# A nanobody against a molybdopterin synthase sulfur carrier subunit

The starting design is a nanobody modelled against the molybdopterin synthase sulfur carrier subunit from Planctomycetota. Its CDR2 lies along a target strand and the neighboring helix, while CDR3 reaches across that helix to the loops beyond. CDR1 and several framework residues add further contacts.

Target sequence: MNIRVIISGRHYDQLGHVPGELSLEEGASVDEALGVIQAALPEGNRLPPSCLVAVSGQHLGTLASHQERTLTEGDELVVIAPVAGG

Starting nanobody: QVKLEESGGGLVQAGRSLRLSCAASEHLSDNKVLGWFRQAPGKERESVAVILWARDLTSYADSVKGRFTISRDNAKKTLYLQMNSLKPEDTAVYYCAARSMGIGGEHSWGQGTQVTVSS

Residues are numbered sequentially along each chain, without an antibody numbering scheme. The structures here are computed rather than measured, so read every effect on binding as a prediction.

The target offers a largely nonpolar patch, formed by L22 and L24 on the strand and A33, V36, A39 and A40 on the helix. Around it sit the acidic E21, E25, E32 and E43 and the basic R46. Every substitution is made in the nanobody, and each variant is compared with the current lead, initially the starting design.

## 1. L57P

L57 in CDR2 sits between strand and helix, touching target L22, L24, E32, A33 and V36. L57P is predicted to weaken binding greatly, and the variant has no reliable placement on the target. Proline shortens the nonpolar reach and restricts the backbone, either of which could undo the fit.

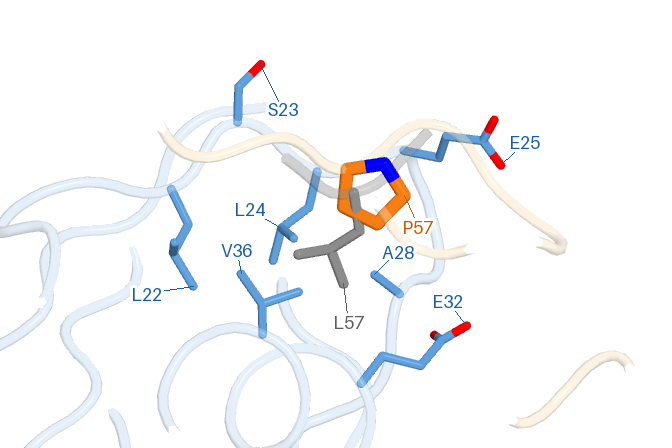
L57P near target L22, L24, E32 and V36, with the old side chain gray, the new one orange and target residues blue. These views use one predicted model apiece and draw its polar contacts as dashes; the text follows the consensus of the predictions, so the two can differ.

## 2. V33M and L52F

V33 in CDR1 rests against target V36 and A39, and L52 in CDR2 against target E32. In the model, V33M with L52F probably impairs binding severely. No dependable pose emerges. Both replacements are larger and may crowd the helix, but their effects cannot be separated.

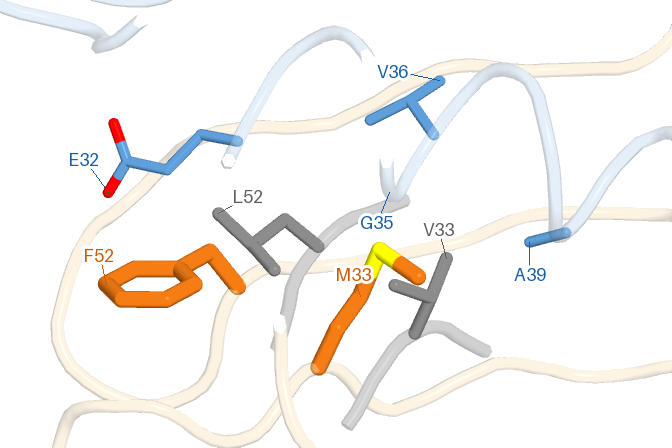
V33M and L52F with target E32, G35, V36 and A39.

## 3. D56G

D56 in CDR2 touches target E25, putting like charges close together. The predicted binding outlook for D56G is strongly negative, and the model cannot settle on a placement. Removing a repulsion might seem helpful, so the contacts do not explain this. Glycine may make the loop too flexible.

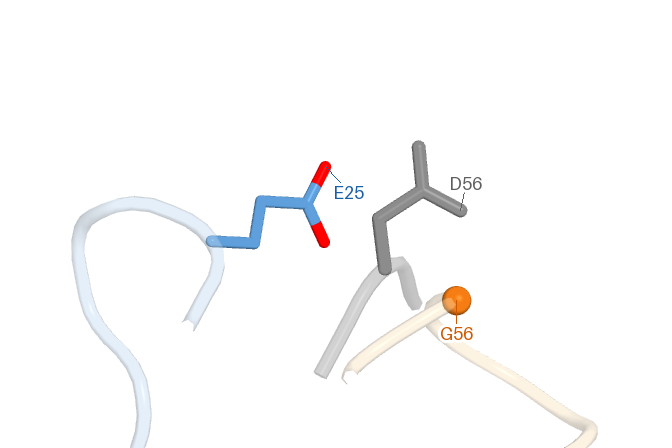
D56G beside target E25.

## 4. R55D and D56I

R55 in CDR2 touches target A28 and forms a salt bridge with target E32, while D56 lies by target E25. R55D with D56I is expected to weaken binding sharply. The pose becomes uncertain. Reversing a charge beside E32 is a plausible cause, though the isoleucine could also contribute.

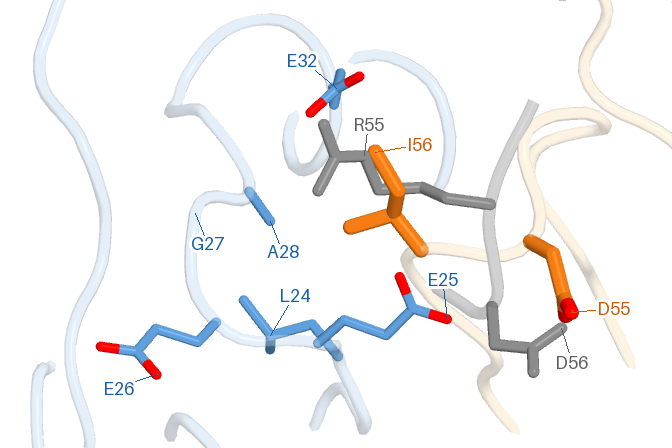
R55D and D56I, laid onto the earlier design's pose, with target E25, A28 and E32.

## 5. L57I

L57 spans target L22, L24, E32, A33 and V36. L57I probably makes little difference to modelled binding, and the starting design remains the lead.

Isoleucine keeps L24, E32 and V36 but trades L22 and A33 for A28. Binder D56 gains a backbone hydrogen bond with target E25, while binder R55 leaves A28 and binder E106 loses its salt bridge to target R46. A similarly sized nonpolar side chain seems an adequate replacement.

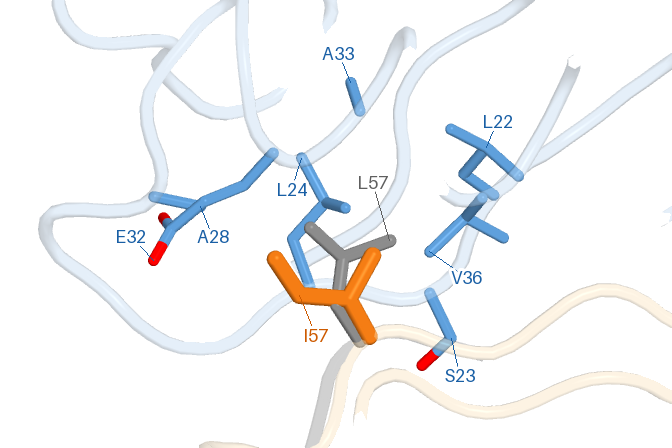
L57I among target L22, L24, A28, E32, A33 and V36.

## 6. G104D

G104 in CDR3 only grazes target R46. The computed binding outlook for G104D is positive, and this variant becomes the current lead.

The aspartate itself still makes little contact with R46. Instead, the backbone of binder I103 gains a hydrogen bond to R46, and binder S59 meets target P19. Binder E106 loses its salt bridge to R46, and binder R99 now lies near that like charge. The benefit may be indirect, through loop shape or a more favorable local charge.

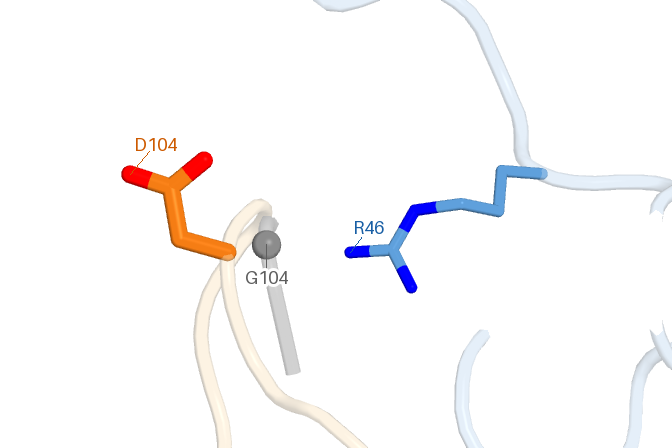
G104D near target R46.

## 7. G102Y

G102 in CDR3 brushes target Q38. G102Y is predicted to weaken binding.

The tyrosine finds no lasting partner. Binder M101 loses target G35, and binder I103 loses its hydrogen bond to target R46. Binder R99 moves away from R46 and bonds to the backbone of Q38, evidently without compensating. Glycine may allow a loop shape that tyrosine disfavors.

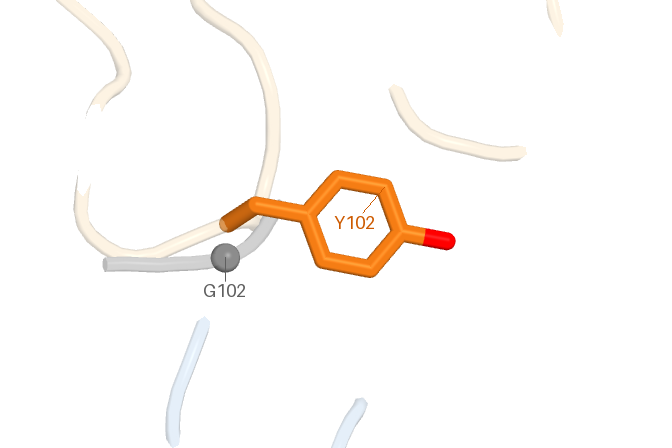
G102Y, with no target residue close enough to be drawn.

## 8. E106Q

In the current lead, E106 in CDR3 has only marginal contact with target R46. E106Q probably leaves predicted binding about the same and is not kept. Glutamine is equally peripheral. With the salt bridge already gone, this charge appears to matter little.

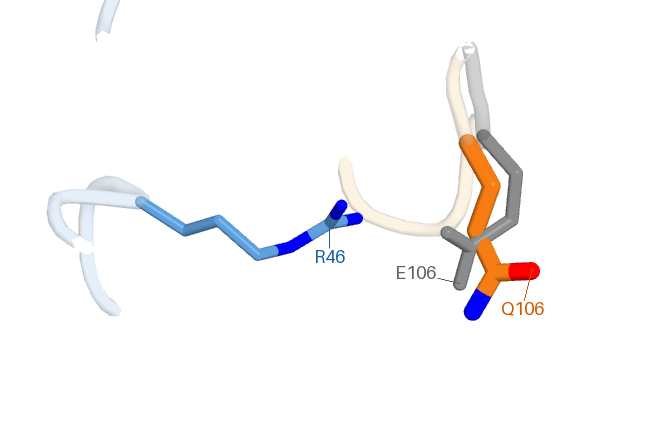
E106Q near target R46.

## 9. L57I with D104 in place

L57 still touches target L22, L24, E32, A33 and V36. The modelled binding outlook for L57I is roughly neutral, so leucine stays. Isoleucine again exchanges L22 and A33 for A28, while binder V50 loses target V36 and binder R55 loses A28. The site seems to tolerate this small rearrangement.

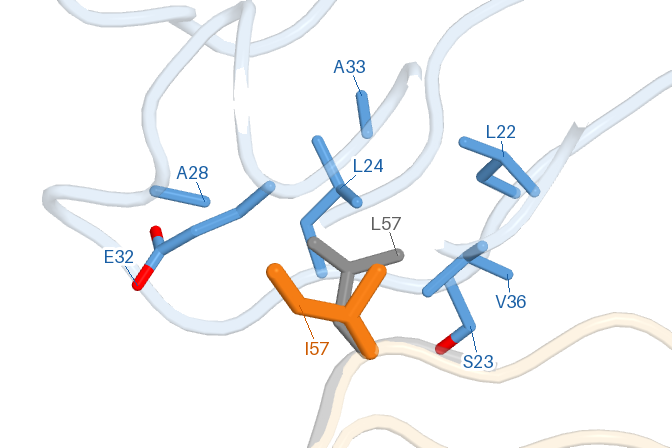
L57I with target L22, L24, A28, E32, A33 and V36.

## 10. T58I

T58 in CDR2 makes a backbone-to-backbone hydrogen bond with target S23. T58I is expected to leave binding essentially unchanged and is not adopted. Isoleucine preserves the bond and adds no contact, as is reasonable for an interaction made by main-chain atoms.

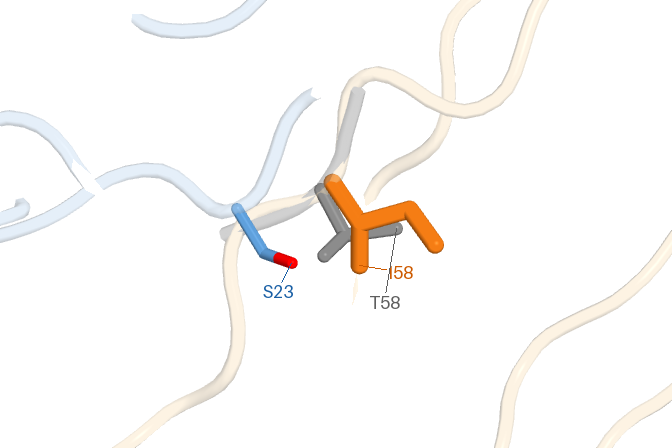
T58I beside target S23.

## 11. T58Y

T58 holds target S23 through its backbone alone. T58Y probably improves binding in the model, and the current lead now carries D104 and Y58.

Tyrosine retains the hydrogen bond and also lies against S23. Next door, binder S59 gains a hydrogen bond to the backbone of target E21. The broad ring may steady CDR2 along the strand in a way that threonine and isoleucine do not.

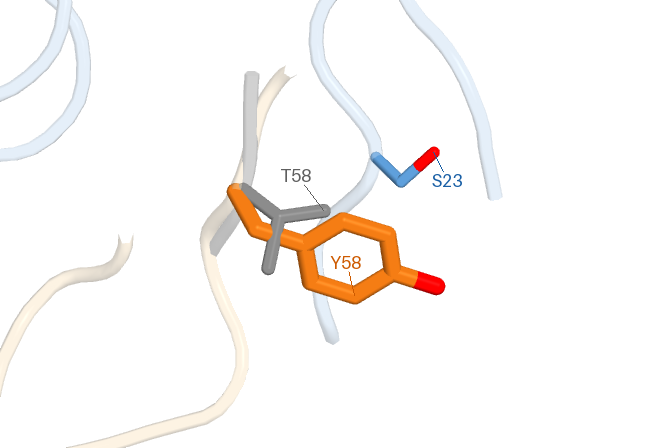
T58Y beside target S23.

## 12. Y58Q

Y58 both touches target S23 and bonds to its backbone. The predicted binding outlook for Y58Q is negative.

Glutamine keeps the backbone bond but loses the packing. Binder E46 also loses its contact and hydrogen bond with target H17, and binder V50 leaves target V36, although binder R45 gains a salt bridge to target E43. This supports the inference that the ring contributes beyond the backbone pairing.

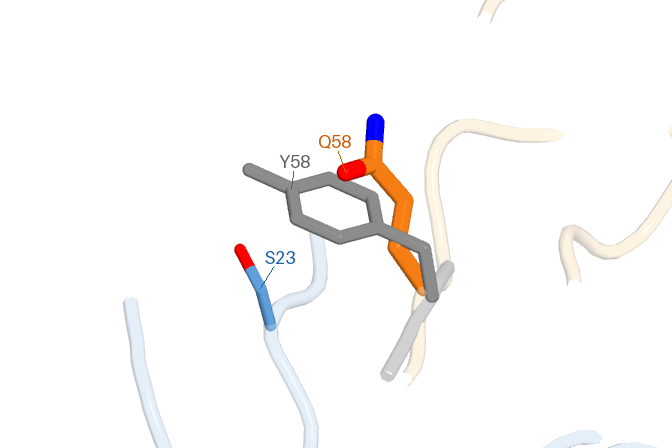
Y58Q beside target S23.

## 13. L52P

L52 leans on target E32 in the helix. L52P is predicted to weaken binding greatly.

Proline touches target V36 instead. Binder L57 loses target A33, and binder S59 loses its hydrogen bond to target E21. These losses further along CDR2 suggest that proline distorts the segment that follows the target strand.

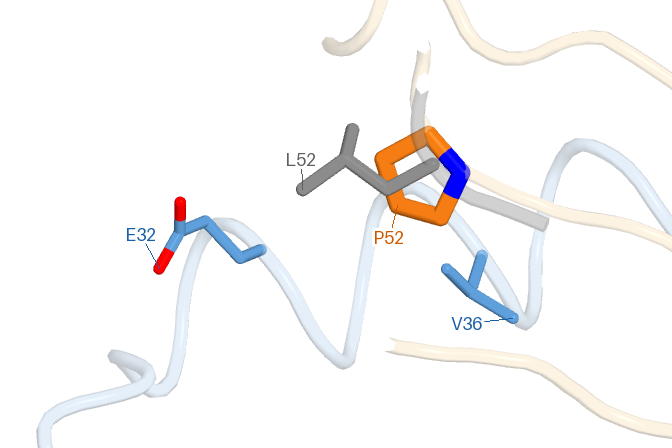
L52P with target E32 and V36.

## 14. L57R

L57 occupies the pocket lined by target L22, L24, E32, A33 and V36. L57R probably impairs binding severely in the model, which finds no convincing pose. Despite the acidic residues nearby, the pocket is mostly nonpolar and likely cannot accommodate a long, charged side chain.

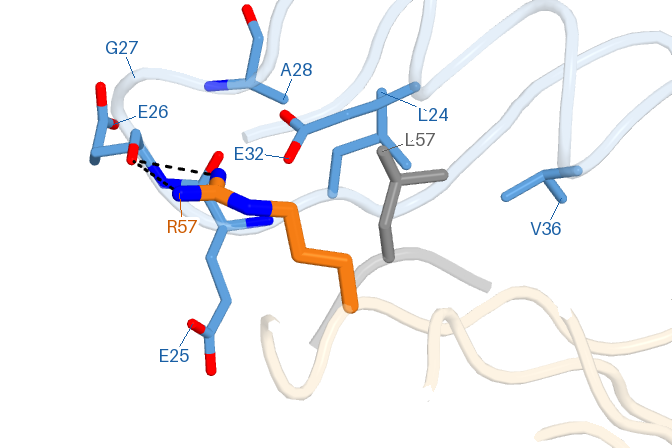
L57R near target L24, E25, A28, E32 and V36.

## 15. S59D

S59 in CDR2 touches target P19 and hydrogen bonds to the backbone of target E21. The computed binding outlook for S59D is strongly negative, with no trustworthy placement. Aspartate normally cannot donate a hydrogen bond as serine's hydroxyl can, and it brings negative charge toward E21. Either could explain the loss.

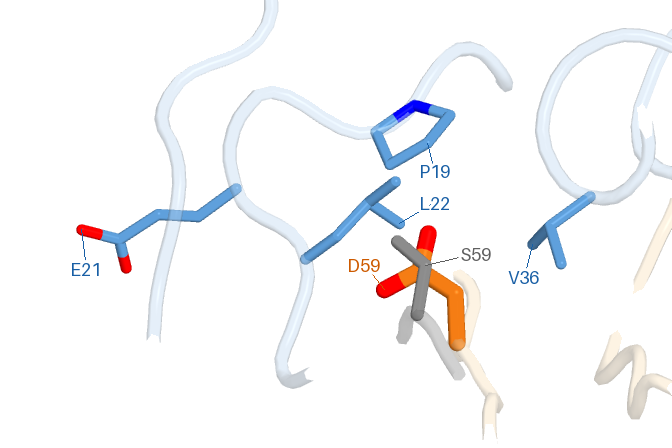
S59D with target P19, E21, L22 and V36.

## 16. S59T and I103V

S59 contacts target P19 and the E21 backbone. I103 in CDR3 touches target P49, L63 and A64, and its backbone bonds to target R46. S59T with I103V is predicted to strengthen binding, and both join the current lead.

Threonine keeps serine's contacts and adds target L22, valine keeps those of isoleucine, and binder V50 gains target A39. Threonine's extra methyl group is a plausible source of the gain, but neither substitution is tested alone, so the credit belongs to the pair.

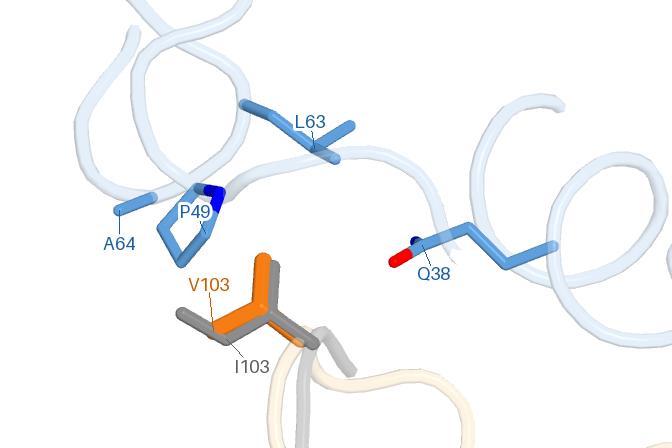
I103V with target Q38, P49, L63 and A64.

## 17. V33I

Binder V33 now rests on target G35, V36 and A39. V33I probably impairs modelled binding.

Isoleucine touches the same residues, but binder M101 loses G35 and its backbone hydrogen bond to target Q38. Binder R45 gains a salt bridge with target E43. The extra bulk may displace CDR3 from the helix, which would also fit the poor result of the variant containing V33M.

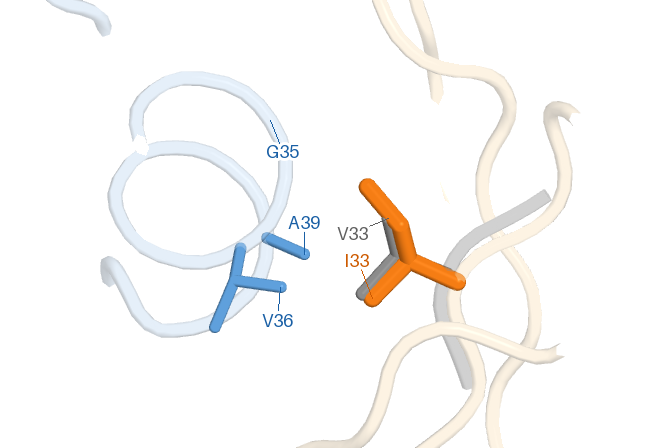
V33I against target G35, V36 and A39.

## 18. L57I with Y58 and T59 in place

L57 retains its contacts with target L22, L24, E32, A33 and V36. The predicted binding outlook for L57I is about neutral, and the current lead is unchanged. Isoleucine makes the same shift toward A28. Binder R55 gains a hydrogen bond to the backbone of target G27, and the backbone of binder D56 gains one to target E25. New hydrogen bonds need not bring a net gain.

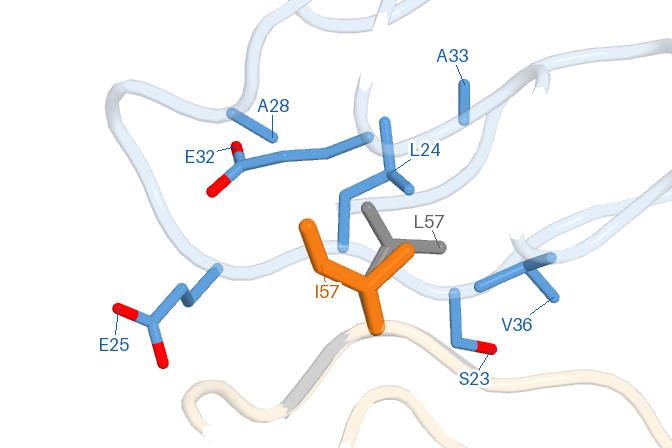
L57I among target L24, E25, A28, E32, A33 and V36.

## 19. S100D

S100 in CDR3 has no persistent contact with the target. S100D is expected to leave binding about the same and is not kept. Aspartate likewise finds no partner, and binder V103 loses target P49 at little apparent cost. The position seems to lie outside the working interface.

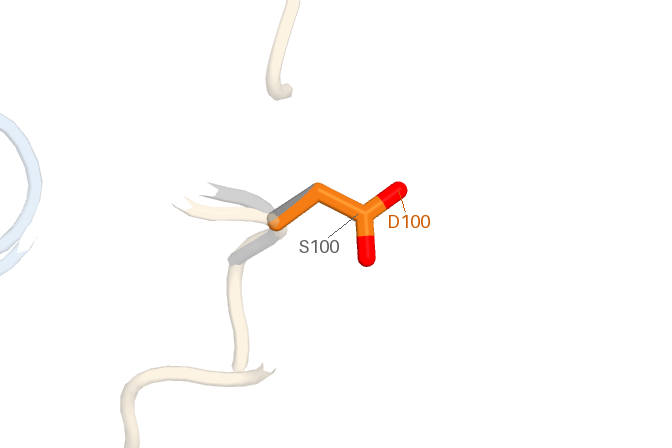
S100D, with no target residue near enough to be drawn.

## The resulting design

The best design is variant 16, which carries T58Y, S59T, I103V and G104D. It is predicted to bind far better than the starting design, and its modelled interface is confident.

Final nanobody: QVKLEESGGGLVQAGRSLRLSCAASEHLSDNKVLGWFRQAPGKERESVAVILWARDLYTYADSVKGRFTISRDNAKKTLYLQMNSLKPEDTAVYYCAARSMGVDGEHSWGQGTQVTVSS

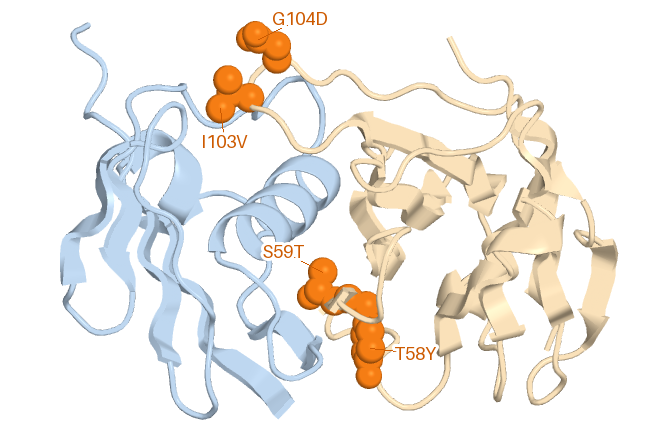
The whole final complex, with the target pale blue, the binder pale orange and the side chains that differ from the start as orange spheres.

## What this target wants from a binder

The predictions favor a CDR2 that follows the target strand and fills the pocket beside the helix. Binder position 57 needs a medium-sized nonpolar side chain, either leucine or isoleucine. Position 58 pairs its backbone with target S23 and does best with tyrosine among the residues tried. Position 59 suits a small hydroxyl-bearing residue near target P19 and E21. The favored design also retains L52, D56, and the salt bridges from binder R55 to target E32 and binder K65 to target E21.

Against the helix, the models favor compact valine at binder position 33, alongside the nonpolar contacts of binder V50 and M101. In CDR3 they favor glycine at 102, a branched nonpolar residue at 103 facing target P49, L63 and A64, and aspartate over glycine at 104. Positions 100 and 106 tolerate the charge changes tried.

The predictions argue against proline at binder positions 52 or 57, arginine at 57, glycine at 56, aspartate at 59, and added bulk at 33 or 102. R55D with D56I also fares badly. Overall, they favor close packing and backbone hydrogen bonds along the target's strand and helix, with CDR2 and CDR3 kept in the shapes that allow both.